The target, a cell division inhibitor protein, had the sequence: MVHQHYGTQTVNRGAVMPGMLVKHKDGTWTASANLRGRLYLHRGIERTYTRDLLVEVFLDGRGNGLNH

The starting design, a minibinder of 93 residues, had the sequence: GGPDDDLTQDEYDRAADTLARMFRRLVRQGASPDRVRRIFQQLINTARGPRSRIFLEIGERLFMRAVAAGSDASYDRARAELKRRRAALLRAQ

The predicted pose of the binder on its target:
Amino acid sequence: MVHQHYGTQTVNRGAVMPGMLVKHKDGTWTASANLRGRLYLHRGIERTYTRDLLVEVFLDGRGNGLNH
Amino acid sequence: GGPDDDLTQDEYDRAADTLARMFRRLVRQGASPDRVRRIFQQLINTARGPRSRIFLEIGERLFMRAVAAGSDASYDRARAELKRRRAALLRAQ
Repeated sequence: MVHQHYGTQTVNRGAVMPGMLVKHKDGTWTASANLRGRLYLHRGIERTYTRDLLVEVFLDGRGNGLNH
Repeated sequence: GGPDDDLTQDEYDRAADTLARMFRRLVRQGASPDRVRRIFQQLINTARGPRSRIFLEIGERLFMRAVAAGSDASYDRARAELKRRRAALLRAQ
């Protein structure tokens, strides 16, 4: 596995899979669920969601061991 | 509607802001007009509702004009116009 850079890609919210790393409010969050128009995010004990049509995902957030 | 068709004015306005930032960044990084158009088409093709698709289609038209003009002011104008056009979109049933 090759470590990826922290670059981001803009995608439709609906394309985000659980485990992806999402840039949200200048922070890095882990997608936990994507249901009924809400993308649920967590960061430690912190939980939130977004309804933004477009979101930024980190390129190495595709499950390469960086979504713990 | 669907989840993307239930978006509020603020949610569409944030999407317009995101589009402006994304295209400004792509052009500064040297992306060709063809690459910019392909990225927009990917967003349009993955939209989850008809209102969101129309919003992104309008955005493509406005931001491709802004890319051609090549100034930061042109992206601000495209963003503002997209925000004005979304009002008609929200009224369309």

The site on the target comprised a strand from Thr8 to Asn12, the helical turn following it, and a loop from Arg51 to Leu53 that led into a strand bearing Leu54 and Glu56. Binder residues Leu7, Ala15, Ser52, Phe55 and Leu56 surrounded target Leu53, while binder Thr18, Leu19 and Leu43 lay against target Leu54. Binder Asp4, Glu11, Arg14 and Arg25 formed salt bridges with target Arg13, Arg51, Asp52 and Glu56, respectively.

All structures and binding outcomes here were predictions drawn from modelled interfaces, and none was measured. Each candidate was made by replacing binder residues in the best design so far and was compared with that design.

The first candidate combined p.Asp4Pro, p.Glu11Ala, p.Thr18Ser and p.Leu56Arg, and came out far behind in the prediction. It removed the acids paired with target Arg13 and Arg51, trimmed a side chain touching target Leu54, and put a charge beside target Leu53. No reliable bound arrangement emerged, and any of these changes could have contributed.

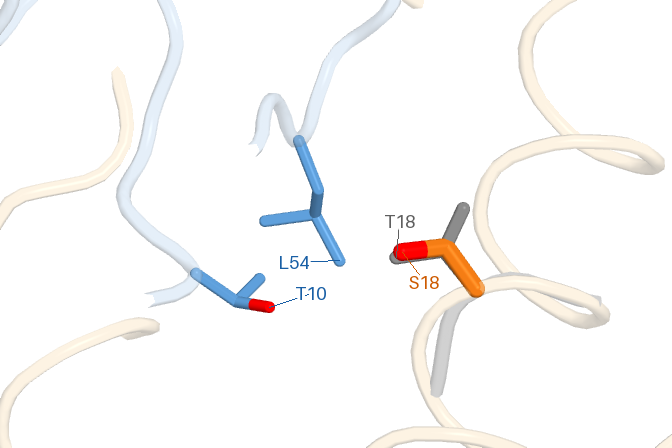
Binder p.Thr18Ser is overlaid on the earlier design's pose near target Thr10 and Leu54, with the old side chain gray, the new one orange and target residues blue. Only one of the repeated predictions is pictured each time, with dashes for its possible hydrogen bonds; the text counts only contacts that most of the models share.

A candidate carrying p.Thr18Ile, p.Arg25His and p.Leu56Phe underperformed severely in silico. Binder Thr18 and Leu56 had rested on target Leu54 and Leu53, and Arg25 had paired with target Glu56. Larger hydrophobic side chains may have crowded the target leucines, but the complex was too uncertain to show this.

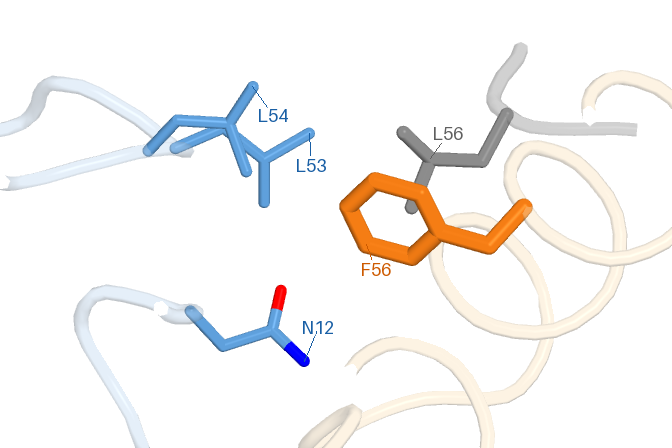
Binder p.Leu56Phe is shown with target Asn12, Leu53 and Leu54.

On its own, p.Leu56Lys came out behind in the prediction. The original leucine had offered a nonpolar surface to target Leu53, and with lysine the binder could no longer be placed with confidence. The cost of withdrawing a charged group from water, with no obvious partner for it, was a likely cause.

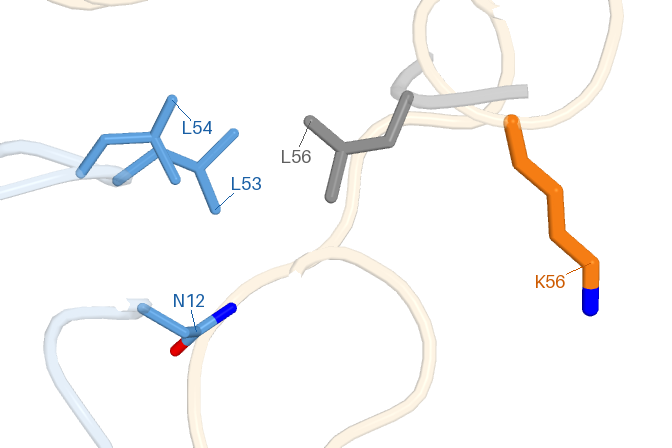
Binder p.Leu56Lys appears beside target Asn12, Leu53 and Leu54.

The replacement p.Ser52Val left the prediction essentially unchanged. Valine touched target Leu53 from the binder's third helix, as serine had, so a more hydrophobic side chain here seemed to add little. It was not retained.

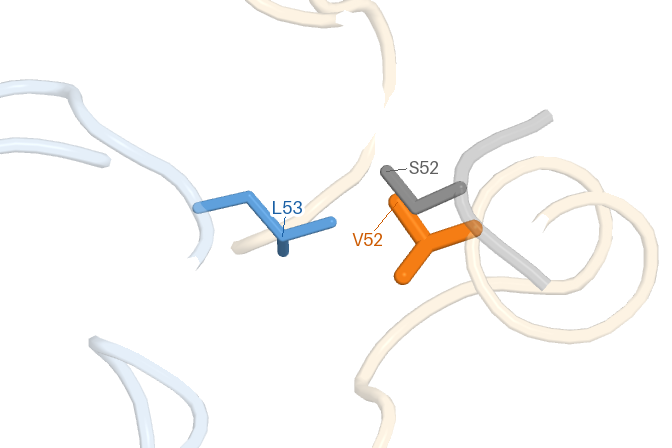
Binder p.Ser52Val is drawn with target Leu53.

With p.Arg25Leu, the design performed about as before in silico. The salt bridge from the binder's first helix to target Glu56 disappeared, and leucine found no lasting contact in its place. That ion pair apparently contributed little, as is common when water competes for both charges. Arginine stayed in the design.

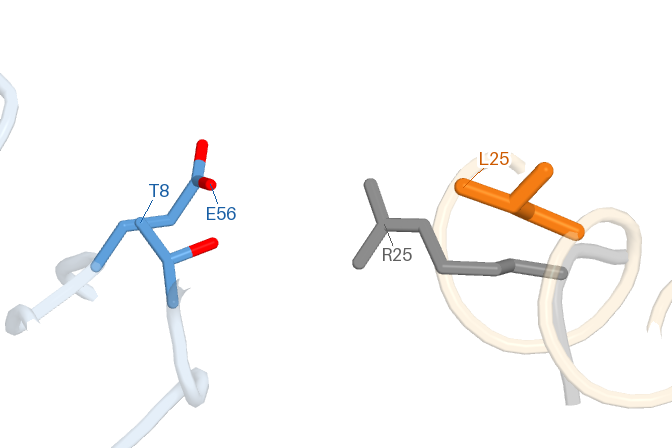
Binder p.Arg25Leu is shown near target Thr8 and Glu56.

Together, p.Leu19Arg, p.Ala47Leu and p.Phe55Asp fell far behind in the prediction. Binder Leu19 and Phe55 had covered target Leu54 and Leu53, whereas Ala47 only grazed target Asn12. Introducing charges into the hydrophobic patch was a plausible explanation, although no dependable complex was obtained and no replacement was isolated.

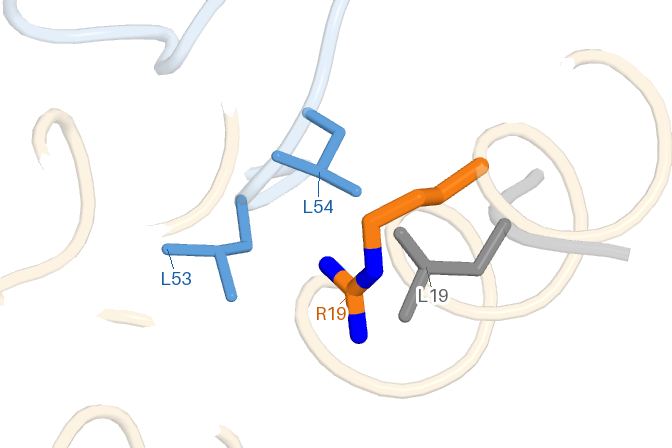
Binder p.Leu19Arg is superimposed on the earlier design's pose beside target Leu53 and Leu54.

The candidate bearing p.Ser52Thr came out roughly level in the prediction and was set aside. Threonine preserved the contact with target Leu53, suggesting that this position accepted small side chains whether polar or not. The bridge between binder Arg25 and target Glu56 was lost, again without evident cost.

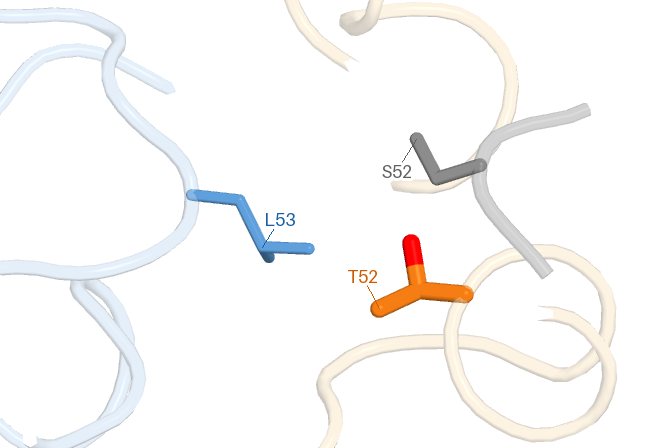
Binder p.Ser52Thr appears next to target Leu53.

Combining p.Pro3Glu, p.Thr18Ser, p.Leu43Tyr and p.Ala47His gave a candidate that underperformed by a wide margin in silico. Binder Pro3 had touched target Arg36, and Thr18 target Leu54. Binder Leu43 had fitted against target Val11 and Leu54 while its backbone hydrogen-bonded to target Asn12. Tyrosine may have been too bulky for that space, but the binder's placement was uncertain and the other replacements could have shared responsibility.

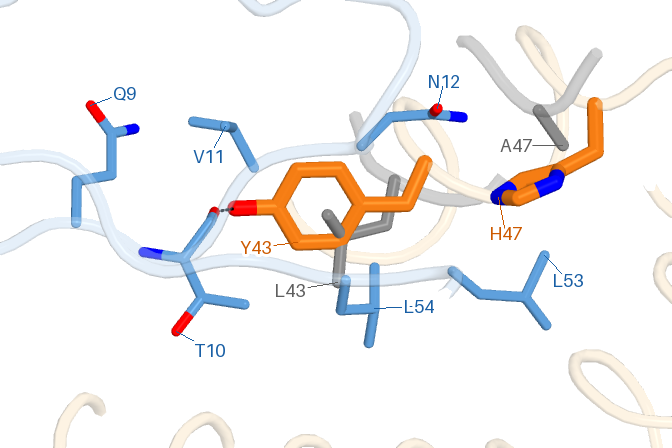
Binder p.Leu43Tyr and p.Ala47His are shown with target Gln9, Thr10, Val11, Asn12, Leu53 and Leu54.

The single replacement p.Thr46His outperformed the starting design in silico. Threonine, at the end of the binder's second helix, had hydrogen-bonded to target Asn12 through both backbone and side chain. Histidine instead lay against target Asn12, Gly14 and Ala15. Its flat ring probably suited the helical turn, where small residues leave the surface accessible, and the broader contact seemed to outweigh the lost hydrogen bonds. The bridge from binder Arg25 to target Glu56 also lapsed. This candidate became the best design so far.

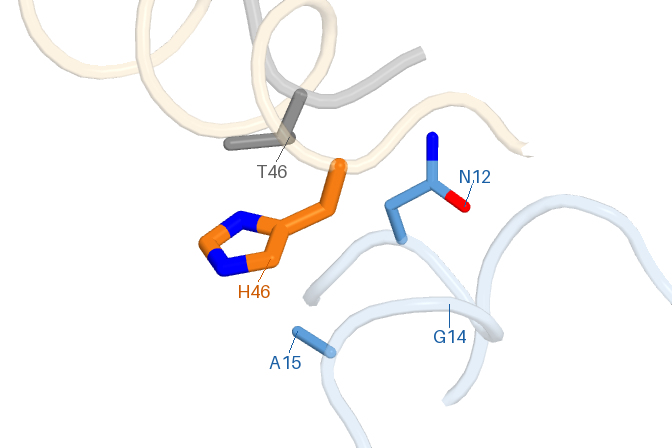
Binder p.Thr46His is drawn with target Asn12, Gly14 and Ala15.

On that background, p.Leu7Pro, p.Glu11Lys and p.Leu43Pro came out far behind in the prediction. Binder position 7 lost its hold on target Arg51 and Leu53, and position 11 exchanged a salt bridge with target Arg51 for a like charge near target Arg13. Binder Pro43 kept the backbone bond to target Asn12 and touched Leu54, but no longer reached Val11. The binder shifted, gaining some contacts but losing those from Asp6 to target Arg51 and from His46 to target Gly14. Repulsion, reduced packing and a proline within a helix could all have contributed.

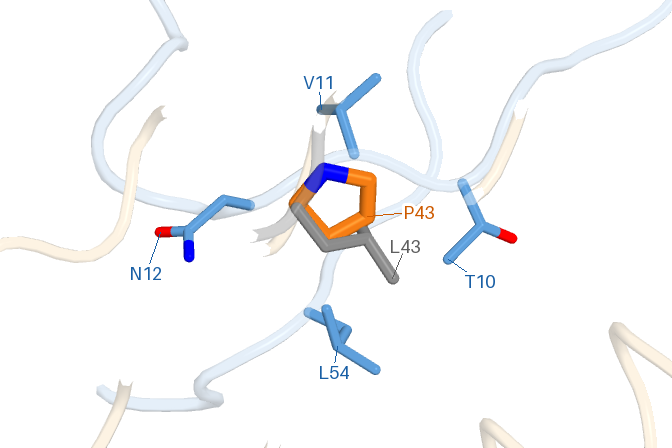
Binder p.Leu43Pro appears with target Thr10, Val11, Asn12 and Leu54.

The set p.Gly2Pro, p.Arg24Lys and p.Leu89Ile made no appreciable difference in silico and was not kept. None of these binder positions, in the opening loop and the first and fourth helices, consistently engaged the target before or after replacement.

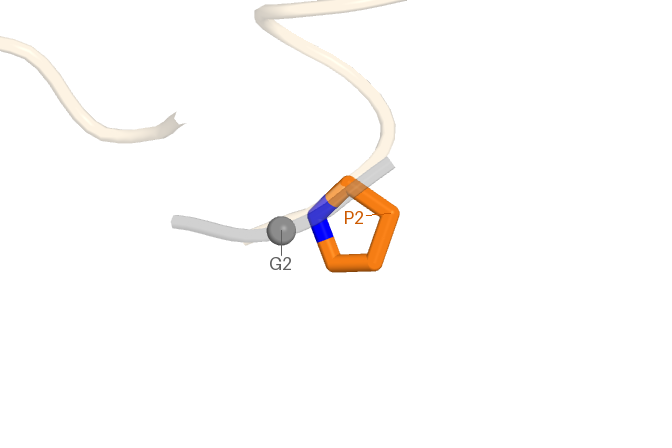
Binder p.Gly2Pro is shown, with no target residue close enough to draw.

After p.Asp10Glu, the prediction stayed about the same. The replacement lengthened an acidic side chain in the binder's first helix, but neither version made steady contact with the target, and aspartate was retained.

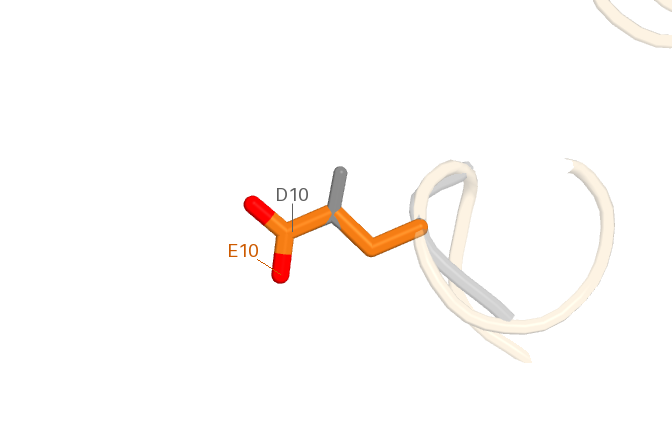
Binder p.Asp10Glu is drawn without target residues, as none lay close enough.

A candidate with p.Gly2Pro, p.Asn45Ala, p.Arg48Gln and p.Ile54Arg came out ahead in the prediction. Binder Gln48 rested against target Gly14 as arginine had, and the other positions made no persistent target contact, so the contacts did not explain the gain. Removing a positive charge near target Arg13 might have helped, but this was not tested separately. All four replacements were carried forward.

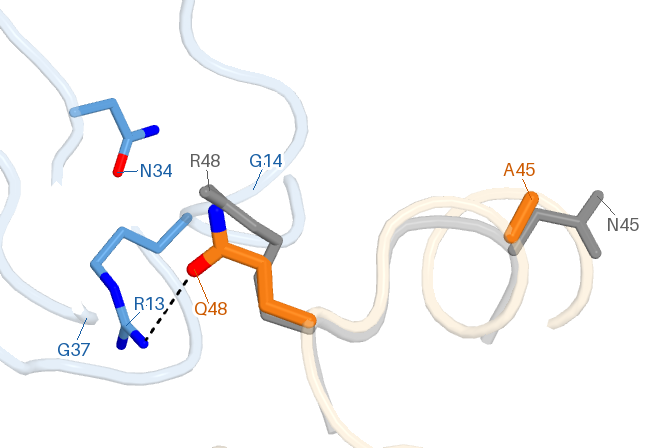
Binder p.Arg48Gln and p.Asn45Ala are shown with target Arg13, Gly14, Asn34 and Gly37.

Introducing p.Asp76Glu roughly matched the best design so far in silico. This position in the binder's fourth helix had no stable target contact with either acid, and the replacement was dropped.

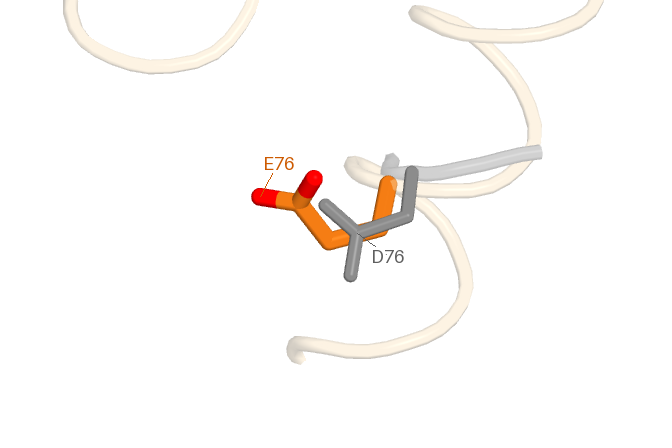
Binder p.Asp76Glu appears with no target residue within drawing range.

The replacement p.Arg86Gln was likewise about neutral in the prediction. It removed a charge from the same helix, at a position that engaged the target in neither form, and was not adopted.

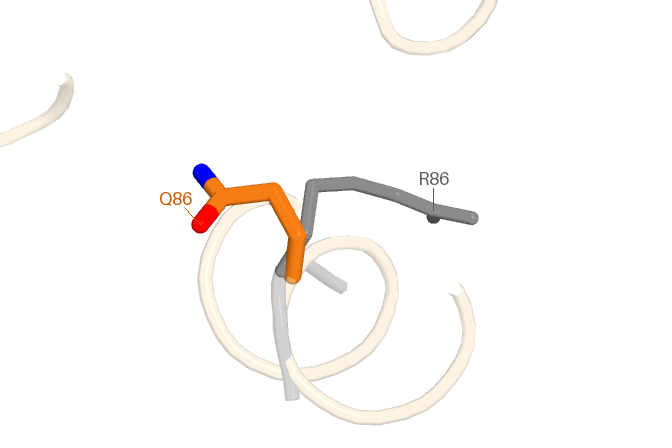
Binder p.Arg86Gln is shown too far from the target for any target residue to be drawn.

With p.Phe23Thr, p.Ala47Ser and p.Arg65Glu, the candidate outperformed the best design so far in silico. Binder Ser47 only brushed target Asn12, as alanine had, while positions 23 and 65, in the first and third helices, had no sustained target contact. The interface thus offered no clear explanation, although an indirect effect on the binder's fold or charge was possible. The three replacements were kept together.

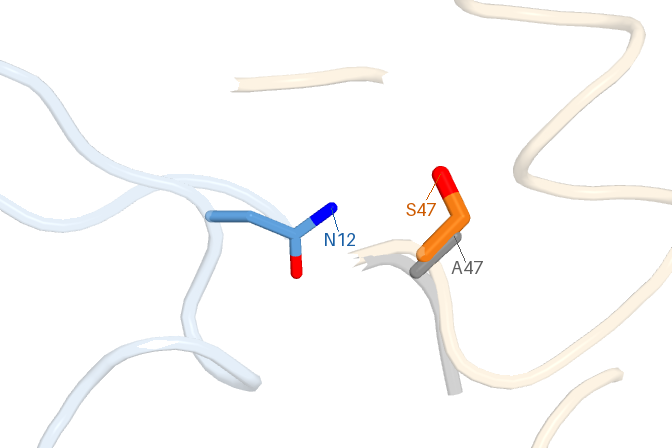
Binder p.Ala47Ser is drawn beside target Asn12.

The combination of p.Leu7Trp, p.Met22Thr, p.Ser47Lys and p.Ser52Gln underperformed heavily in silico. Binder Trp7 failed to keep leucine's contacts with target Arg51 and Leu53, and Thr22 hydrogen-bonded to target Thr10 where methionine had packed against it. Binder Lys47 found no steady partner, while Gln52 still met target Leu53. Elsewhere, binder Thr18 parted from target Leu54 and binder Gln48 from target Gly14. New contacts, including a salt bridge from binder Arg21 to target Glu56, apparently did not make up for the lost packing.

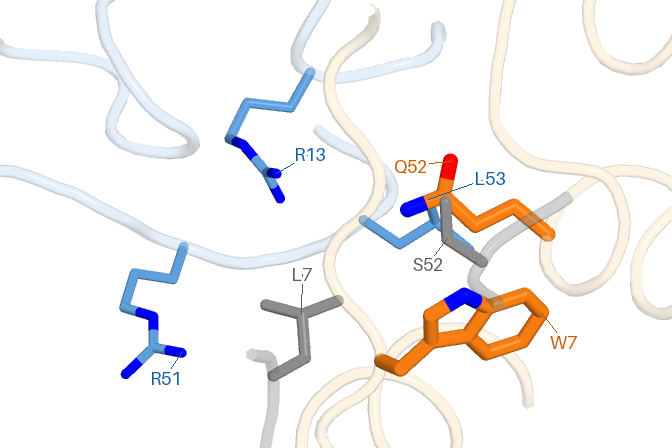
Binder p.Leu7Trp and p.Ser52Gln appear with target Arg13, Arg51 and Leu53.

Alone, p.Leu7Tyr came out about even in the prediction. Tyrosine lay along target Arg51, Asp52 and Leu53, and hydrogen-bonded to target Arg13 and to the backbone of Arg51 and Leu53. However, binder Glu11 lost its packing against target Arg51, as did binder Ala15 against target Leu53 and Leu54. The gains and losses seemed to cancel, and leucine was retained.

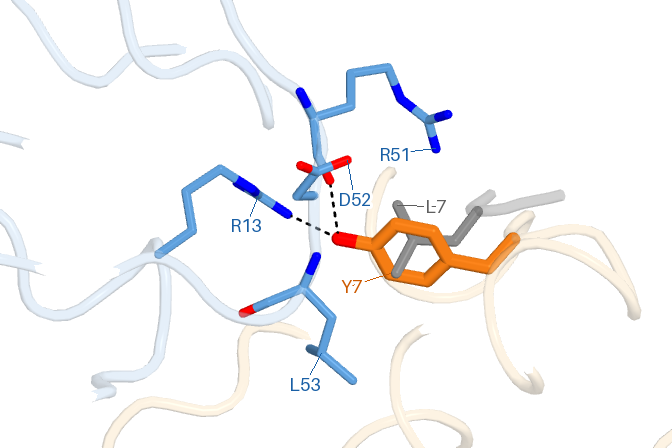
Binder p.Leu7Tyr is shown with target Arg13, Arg51, Asp52 and Leu53.

The best design overall carried p.Gly2Pro, p.Phe23Thr, p.Asn45Ala, p.Thr46His, p.Ala47Ser, p.Arg48Gln, p.Ile54Arg and p.Arg65Glu. It came out far ahead of the starting design in the prediction, with a confidently modelled interface, and had the sequence: GPPDDDLTQDEYDRAADTLARMTRRLVRQGASPDRVRRIFQQLIAHSQGPRSRRFLEIGERLFMEAVAAGSDASYDRARAELKRRRAALLRAQ

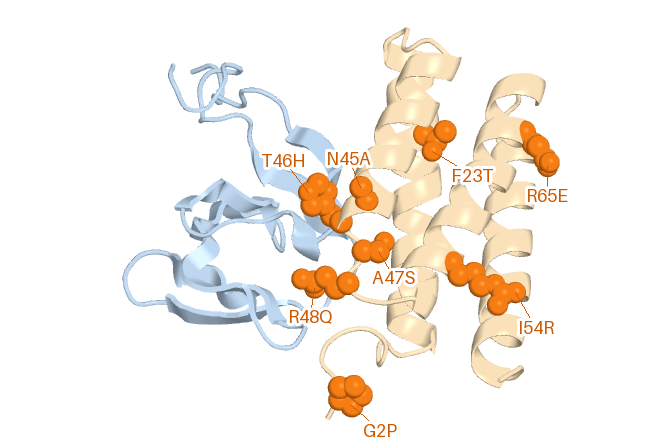
The final complex is shown with the target pale blue, the binder pale orange and the side chains that differ from the start as orange spheres.

Taken together, the predictions favored a closely fitted, largely hydrophobic cover for target Leu53 and Leu54, supplied by binder Leu7, Ala15, Thr18, Leu19, Leu43, Phe55 and Leu56 and extended by Met22 onto target Thr10. Binder position 52 accepted serine, threonine or valine, and position 7 accepted tyrosine. Around this core, the best design kept acidic Asp6 and Glu11 facing target Arg51 and basic Arg14 facing target Asp52, whereas the bridge to target Glu56 appeared dispensable. Histidine at binder position 46, lying across target Asn12, Gly14 and Ala15, was the only replacement shown to improve predicted binding by itself, and binder Gln48 adjoined it on target Gly14.

The predictions disfavored charge within the hydrophobic cover, most directly lysine at binder position 56. Evidence from combined replacements also argued, less certainly, against charges at binder positions 19 and 55, aromatic bulk at 43 and 56, proline at 7 and 43, tryptophan at 7, and loss of the acid at 11. The favored binder kept its nonpolar packing on the target's two leucines, matched the neighbouring charges, and extended its contact onto the helical turn.